Side-chain swaps in a minibinder against a helix-turn-helix transcriptional regulator

The binder covers a mostly helical surface of its target, a helix-turn-helix transcriptional regulator, where a patch rich in alanine and leucine is bordered by glutamates and arginines. All structures and effects on binding described here are computed predictions, not measurements.

The target sequence is: MANRKELDPDGGPRAAFGDRLRRLREERGWTQDDLADRTGYSPSHISGVETGARNPTAKFTASADKALGTGEALVRQGAAVRDSAILDGFPEFVGFEGKASEIRLFELGIIPGLLQTPEYAAAITTGAVRRGAITEQQAEERLELLARRQQSVGRTPPPQMYVLLDESCIRQRVGGPRVLADQLGRLLDIADMPNTVVQVATYELGERRSFYTPVTLVTLPDGSCMAYAESAHSGRLERDTRLVRPLFTAYHQLQAEALSQTESVAMISQVRKGIL

The starting binder, a helical protein of 93 residues, is: MSFLDWLREALRRLLENYDDDDPEQALIAVYVAIFIVRVLQKKAALKGDDEKYDKLKKFYDRLYSYINEFENNGKKFTDSDLDDAGSTLDLDD

Folding the sequences together gives this model.
């Protein structure tokens, strides 16, 4: 253990590269000094790459492949590392969703991320990339975060889910009519689950609409509450009770004016049929 | 790992929902598919899974070939074209 730092391959692309480099070196019975000698780099450089402290350069990865006899494996992986910006976890946020007794969702214009089909979500981020609003790397990071969040709430037992959709969510043709119709079918399946209430706030509300802030509201088993709001580029977690409590009040007021779940399911089904 | 399955599901749903009678929607589906495949390739590279990387590169080249044929010759993607591409991905899985 003395000079060997713990590796965490799930700690990001650099960590995964470093773990592979260490494993390949150790398979050959080589120390870091031995690999350094064979690559023309210092043992300190080898150690830095193995721990993820150093980014693997193109020259280093080529030298390492040659020394290890691995063809272009490290060159290829190193190129992906250099092109990557992996989100190093939202473990606090994912942890809270993973522990939540209740989750309340409100959205306008798009289906809430936790309920999106993968193709619906991919269409949103691909559209943003094509418009130049985000890079492909940012789009990937958003999708990976979304997939992790969806996995976290798909547990047994699941949290109680309250879903409040502005009417625009079920009508905007993200990905085209077929992708939207498939998404609405998924929403109908979700609405049929015993732990879920799905409601639509219709355009008829006009000025009676009390709430316009897309949010995720989380209630933990101990009764503590927090709010998570997504922006175009990041998520933000709010824990200050003085800021969170008014959001819960506004949410409940809008929910009282929304269609019942039965009426909402009927409307979603009718909109879906109208597309097909 | 579950992200990879999630992306594969996205690709599968795109192929199932393809509509060759609407060229604009067909192009959207193919561009989204290309994006997904590029992400899958990068994930395979980051994991050092060389076999999967090479299979995905072959599939990417197939999707790109269909785009070039569409743009240059006015050819529309058909269900058969996307089924062939999707079949290549399933065989490579």
């Amino acid at each position: 253990m003395a000079n060997r730092k713990e590796l965490d391959p799930d700690g990001g692309p650099r960590a995964a590269f470093g773990d592979r480099l260490r494993r390949l070196r150790e398979e050959r019975g080589w120390t870091q000094d031995d690999l350094a000698d064979r690559t023309g780099y210092s043992p300190s450089h080898i150690s830095g790459v193995e721990t993820g402290a150093r980014n693997p350069t193109a020259k280093f990865t080529a030298s390492a492949d040659k020394a290890l006899g691995t063809g272009e494996a490290l060159v290829r992986q190193g190129a992906a590392v250099r092109d990557s910006a992996i989100l190093d976890g939202f473990p606090e946020f994912v942890g809270f969703e993973g522990k939540a007794s209740e989750i309340r969702l409100f959205e306008l214009g798009i289906i809430p991320g936790l309920l999106q089909t993968p193709e619906y979500a991919a269409a949103i981020t691909t559209g943003a990339v094509r418009r130049g609003a985000i890079t492909e790397q940012q789009a990937e990071e958003r999708l990976e975060l979304l997939a992790r969040r969806q996995q976290s709430v798909g547990r047994t037992p699941p949290p109680q889910m309250y879903v409040l959709l502005d009417e625009s969510c079920i009508r905007q043709r993200v990905g085209g009519p077929r992708v939207l119709a498939d998404q609405l079918g998924r929403l109908l399946d979700i609405a049929d689950m015993p732990n879920t209430v799905v409601q639509v706030a219709t355009y008829e509300l006009g000025e009676r609409r009390s709430f316009y802030t897309p949010v995720t509201l989380v209630t933990l088993p101990d009764g503590s509450c927090m709010a998570y709001a997504e922006s175009a580029h990041s998520g933000r977690l709010e824990r200050d009770t003085r800021l969170v409590r008014p959001l819960f009040t506004a949410y409940h007021q809008l929910q009282a004016e929304a269609l019942s779940q039965t009426e909402s399911v009927a409307m979603i089904s009718q909109v879906r049929k109208g597309i097909l | 790992m579950s992200f990879l399955d999630w992306l594969r599901e996205a690709l599968r749903r795109l192929l199932e929902n393809y509509d060759d009678d609407d060229p604009e929607q067909a192009l959207i589906a193919v561009y989204v598919a290309i994006f997904i495949v590029r992400v899958l390739q990068k994930k395979a590279a980051l994991k050092g899974d060389d076999e999967k990387y090479d299979k995905l590169k072959k599939f990417y080249d197939r999707l790109y070939s269909y785009i070039n044929e569409f743009e240059n010759n006015g050819k529309k993607f058909t269900d058969s074209d996307l089924d062939d591409a999707g079949s290549t991905l399933d065989l490579d899985d």

Each trial makes one swap in the template, the best design so far, and is compared with it. A swap is carried forward only where stated.

1. The binder's valine 32, which rests against the target's Ala122, Ala123 and Thr126, is changed to lysine. With this swap, the complex is predicted to form far less readily. The variant cannot be placed on the target with confidence, so its contacts are unknown. A long, charged side chain probably fits poorly against these small, uncharged residues.

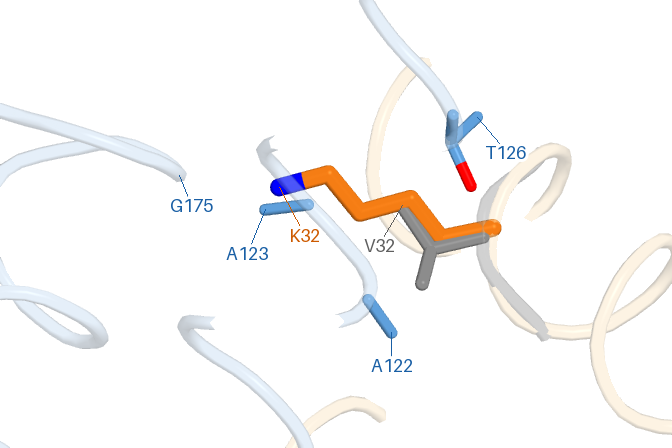
Valine 32 (gray) to lysine (orange), with the variant laid onto the template's pose and the target's Ala122, Ala123 and Thr126 in blue. Dashes in these pictures mark polar contacts in a single prediction; only those that persist from model to model count as bonds in the text.

2. The binder's phenylalanine 35, in contact with the target's Glu136, Ala139 and Leu143, is changed to tryptophan. Predicted binding is greatly improved, and the variant becomes the template. Trp35 keeps Ala139 and Leu143 and exchanges Glu136 for the target's Ala122 and Thr125. Elsewhere, the binder's Glu24 and Leu27 engage the target's Arg130, and the binder's Asn17 hydrogen-bonds to the target's Asp182. The gain may owe as much to this wider resettling as to the larger ring itself.

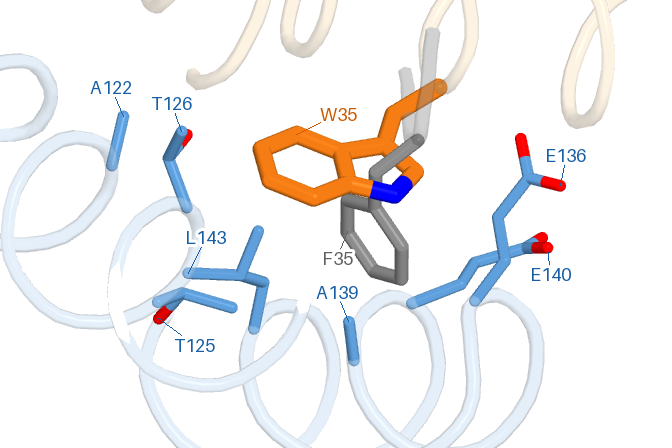
Phenylalanine 35 to tryptophan, with the old binder laid onto the new pose, near the target's Ala122, Thr125, Ala139 and Leu143.

3. The binder's leucine 27, which lies against the target's Arg130, is changed to tryptophan. The modelled affinity about equals that of the template. Trp27 meets the same arginine, while a salt bridge to it from the binder's Glu71 is lost. The extra bulk appears to find no new partner.

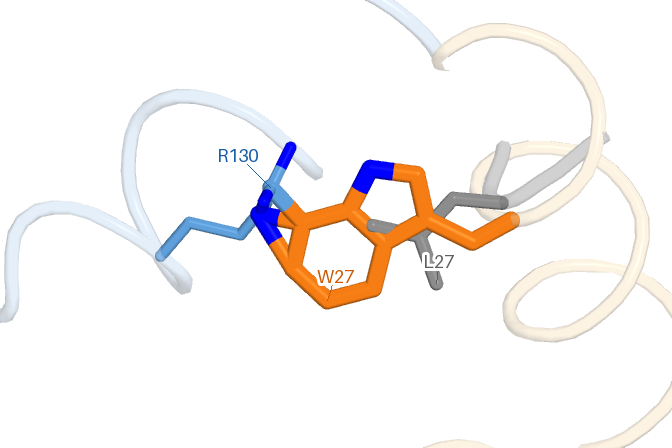
Leucine 27 to tryptophan, beside the target's Arg130.

4. Threonine 88, in the binder's fourth helix and without lasting contact with the target, is changed to valine. Predicted affinity turns out higher, and the swap joins Trp35 in the template. Val88 makes no lasting contact either, so the interface does not explain the gain. An effect on the binder's own fold is possible.

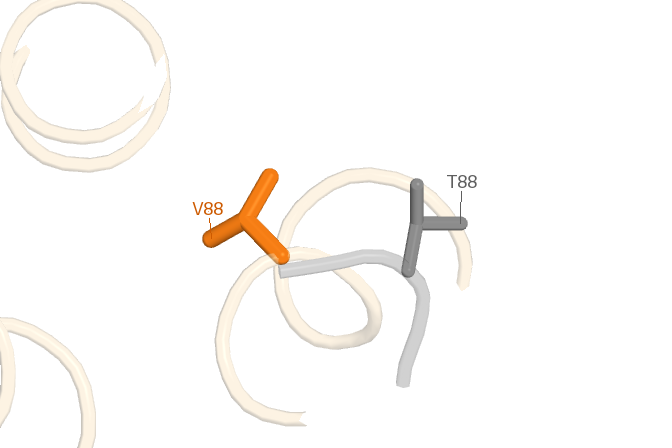
Threonine 88 to valine, with no target residue near enough to draw.

5. The binder's tryptophan 35, now against the target's Thr125, Ala139 and Leu143, is changed back to phenylalanine. The complex is expected to form about as readily, and the template keeps tryptophan. Phe35 holds Ala139 and Leu143 but not Thr125. With Val88 present, either ring seems to serve, which cautions against crediting the gain in trial 2 to the Thr125 contact.

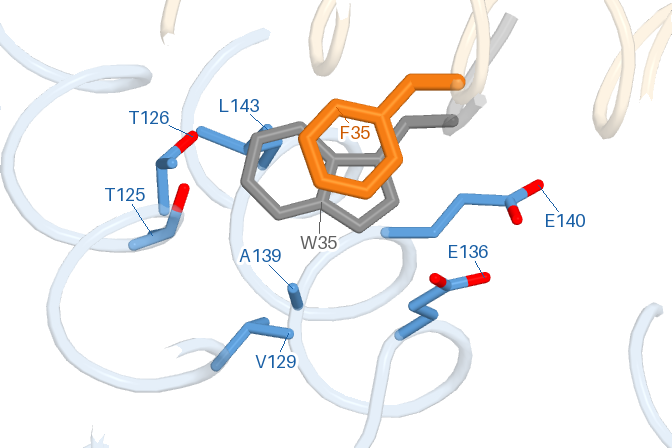
Tryptophan 35 to phenylalanine, near the target's Thr125, Ala139 and Leu143.

6. The binder's tryptophan 6 is changed to phenylalanine. The original ring sits among the target's Pro118, Ala121, Leu143, Leu146 and Ala147 and hydrogen-bonds to its Gln150. Computed binding is essentially preserved. Phe6 gives up Leu143 and the hydrogen bond but keeps the rest. A smaller ring may suffice, or new contacts may compensate, such as a salt bridge from the binder's Asp19 to the target's Arg178.

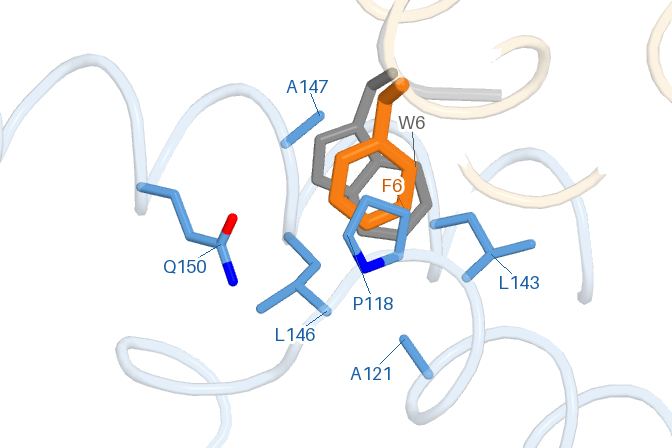
Tryptophan 6 to phenylalanine, among the target's Pro118, Ala121, Leu143, Leu146, Ala147 and Gln150.

7. The binder's methionine 1, which only grazes the target's Gln151, is changed to glutamate. The predicted affinity trails that of the template by a wide margin. Glu1 grazes the same residue, and the binder's Asp19 loses touch with the target's Arg178. These small changes do not account for so large a drop.

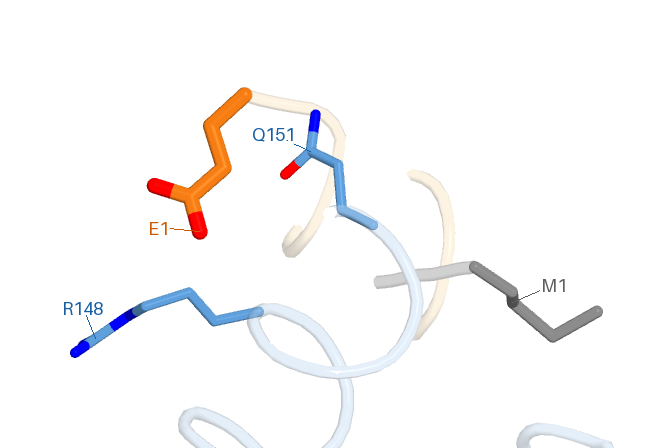
Methionine 1 to glutamate, with the old binder laid onto the new pose, near the target's Arg148 and Gln151.

8. The binder's asparagine 17 is changed to tryptophan. The asparagine leans on the target's Arg178, shares a backbone hydrogen bond with it, and also bonds to the target's Asp182. Modelled affinity turns out about unchanged. Trp17 spreads over the target's Glu119, Arg178, Val179 and Asp182, while the binder's Tyr18 and Asp19 release Arg178. Broader packing perhaps offsets the lost hydrogen bonds.

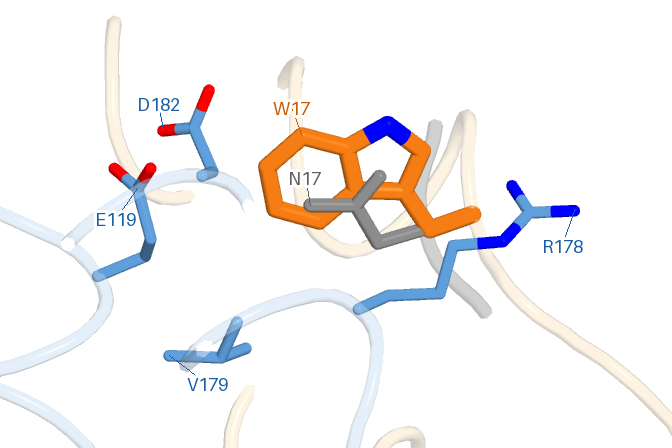
Asparagine 17 to tryptophan, with the target's Glu119, Arg178, Val179 and Asp182.

9. The binder's leucine 27, still against the target's Arg130, is changed to valine. The complex is predicted to form about as readily. Val27 retains that contact, although the binder's Asn17 and Tyr18 lose their backbone hydrogen bonds to the target's Arg178. Together with trial 3, this suggests that Arg130 accepts nonpolar neighbours of quite different sizes.

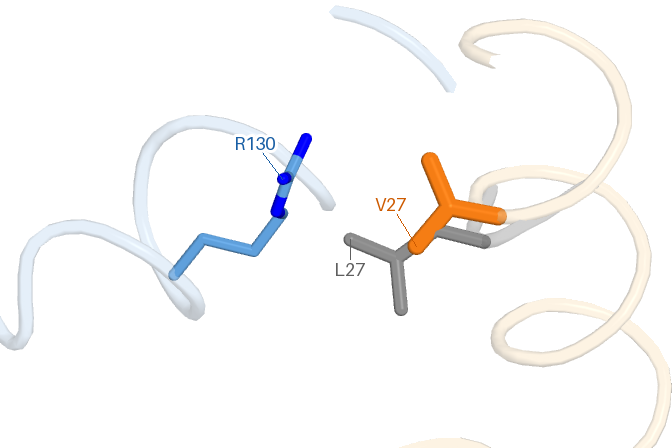
Leucine 27 to valine, beside the target's Arg130.

10. The binder's isoleucine 28, which covers the target's Ala122, Ala123 and Thr126, is changed to valine. Predicted binding is preserved. Val28 covers the same residues, so a slightly shorter branched side chain is probably enough for this uncharged patch.

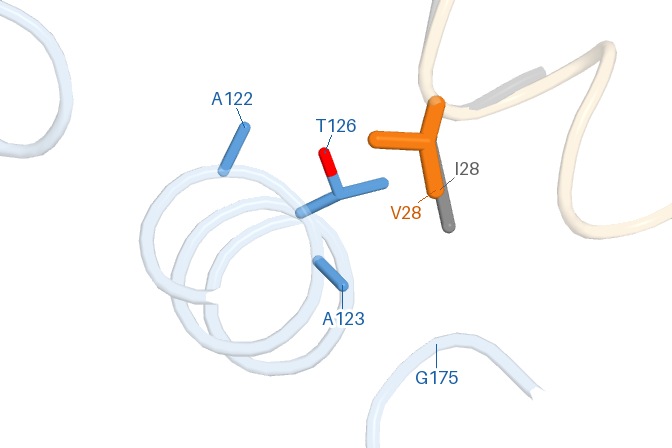
Isoleucine 28 to valine, with the target's Ala122, Ala123 and Thr126.

11. Tyrosine 60, in the binder's third helix and hydrogen-bonded to the target's Glu136, is changed to arginine. The computed affinity roughly matches that of the template. Despite its opposite charge, Arg60 forms no lasting pair with the glutamate. The binder's Trp35 hydrogen-bonds to Glu136 instead, which may make up the loss.

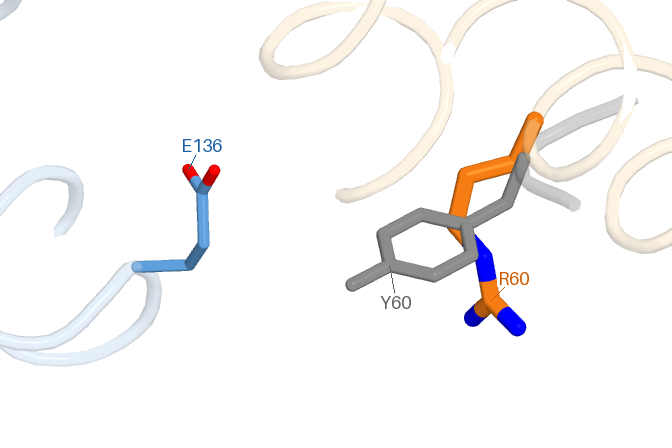
Tyrosine 60 to arginine, near the target's Glu136.

12. Tyrosine 18, a binder loop residue with a backbone hydrogen bond to the target's Arg178, is changed to arginine. Predicted affinity turns out much the same. Arg18 has no persistent partner on the target, suggesting that the hydrogen bond contributes little.

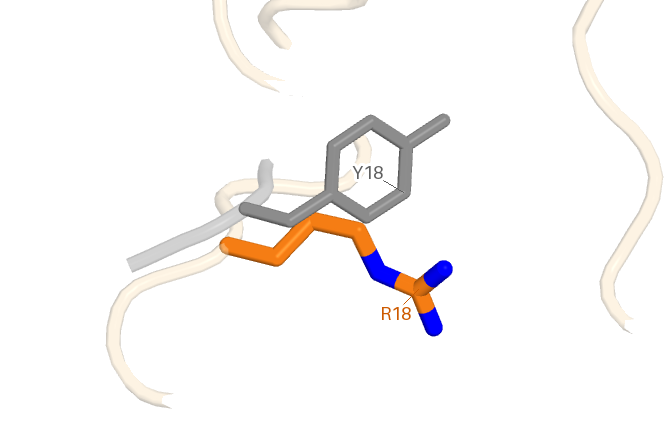
Tyrosine 18 to arginine, with no target residue near enough to draw.

13. The binder's arginine 38, which forms a salt bridge with the target's Glu140, is changed to glutamate. The complex is expected to form far less readily. Glu38 puts a negative charge close to Glu140, and the binder's Tyr18 and Gln25 lose hydrogen bonds to the target. Replacing attraction with repulsion is the likely cause.

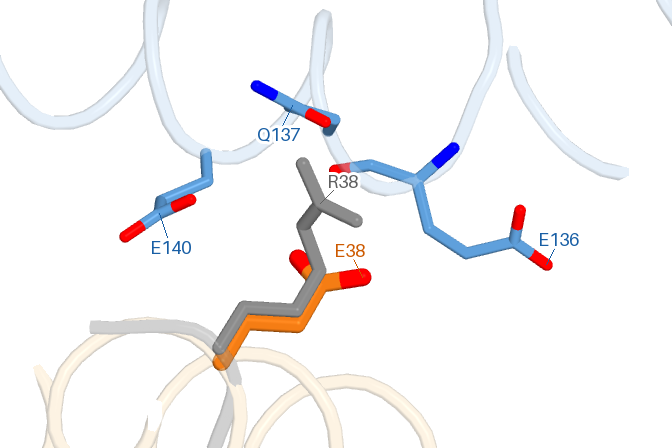
Arginine 38 to glutamate, with the target's Glu136, Gln137 and Glu140.

14. The binder's glutamate 9, which rests on the target's Pro118, is changed to tyrosine. Modelled binding is preserved. Tyr9 rests on the same proline, while the binder's Asn17 and Tyr18 lose their backbone bonds to the target's Arg178. The proline contact seems to require neither a charge nor a ring.

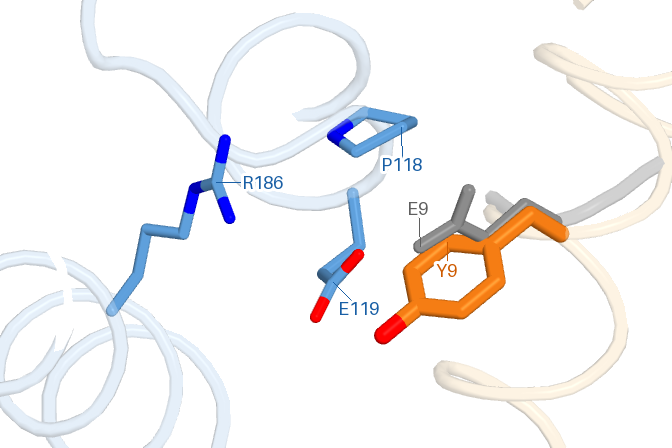
Glutamate 9 to tyrosine, near the target's Pro118, Glu119 and Arg186.

15. The binder's alanine 10, in contact with the target's Pro118 and Glu119, is changed to arginine. The predicted affinity falls far short of the template's. No reliable arrangement of the complex emerges. Although arginine could in principle pair with Glu119, the binder's first helix probably lies too close to the target to leave it room.

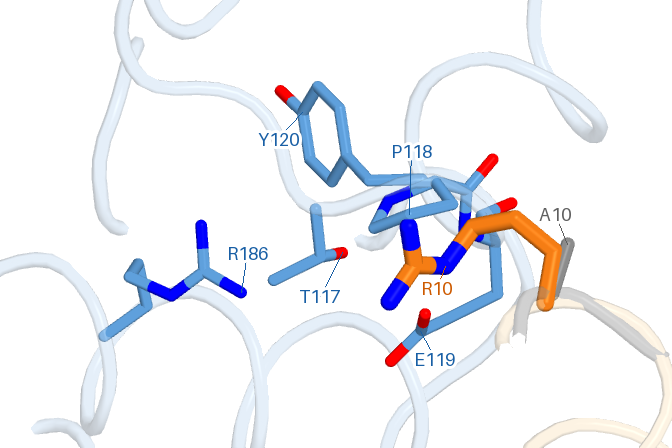
Alanine 10 to arginine, with the variant laid onto the template's pose, near the target's Thr117, Pro118, Glu119 and Tyr120.

16. The binder's aspartate 54, salt-bridged to the target's Arg76, is changed to glutamate. Computed affinity turns out about unchanged. Glu54 keeps the bridge, presumably because the charge is the same and the flexible arginine accommodates the extra length.

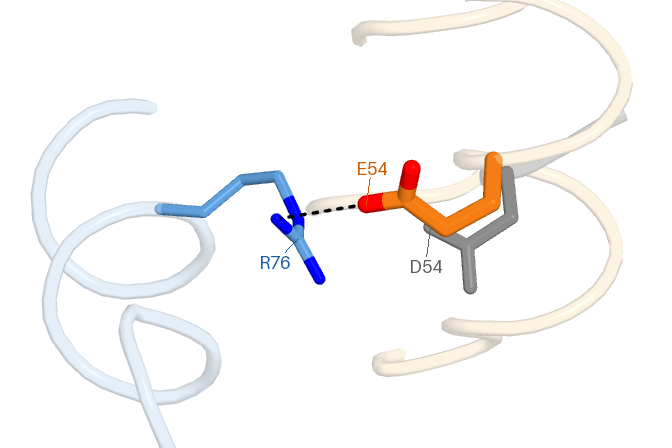
Aspartate 54 to glutamate, beside the target's Arg76.

17. The binder's alanine 45, which lightly brushes the target's Arg76, Gln77 and Ala80, is changed to leucine. The complex is predicted to form about as readily. Leu45 settles against Arg76 and Ala80, and the binder's Leu46 reaches the target's Ser84, but the binder's Gln25 loses its hydrogen bond to the backbone of the target's Gly175. The added packing may be worth little, or be cancelled by that loss.

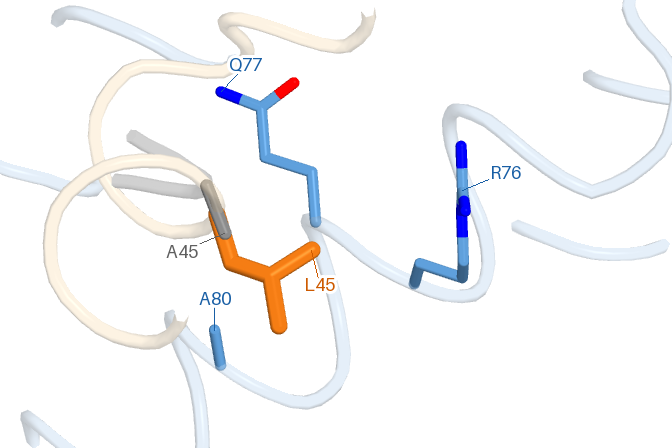
Alanine 45 to leucine, with the target's Arg76, Gln77 and Ala80.

The best design overall comes from trial 4 and carries two swaps, phenylalanine 35 to tryptophan and threonine 88 to valine. It is predicted to bind far better than the starting binder, and its interface is modelled with confidence.

Its sequence is: MSFLDWLREALRRLLENYDDDDPEQALIAVYVAIWIVRVLQKKAALKGDDEKYDKLKKFYDRLYSYINEFENNGKKFTDSDLDDAGSVLDLDD

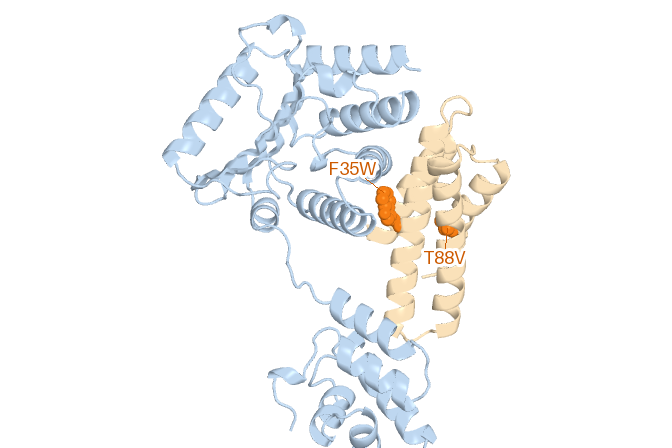
The whole final complex, with the target in pale blue, the binder in pale orange and the binder's Trp35 and Val88 as orange spheres.

Against this target, the predictions favor a binder whose first two helices lay nonpolar side chains over the patch around the target's Pro118, Ala122 and Leu143. Binder positions 6 and 35 supply aromatic rings. Tryptophan and phenylalanine fare alike at both in the final background, although tryptophan at 35 is far better in the starting one. Position 28 takes isoleucine or valine. Positions 10 and 32 are best left as alanine and valine, since the long, positive residue tried at each is strongly disfavored.

Around this core, the predictions favor complementary charge, most clearly the binder's Arg38 facing the target's Glu140, where an acidic replacement should be avoided. Either acid at binder position 54 pairs with the target's Arg76. Binder positions 9, 17, 18, 27, 45 and 60 tolerate the swaps tried, but extra bulk or packing there brings no predicted gain. For reasons the contacts do not reveal, the predictions also favor valine over threonine at binder position 88 and methionine over glutamate at position 1.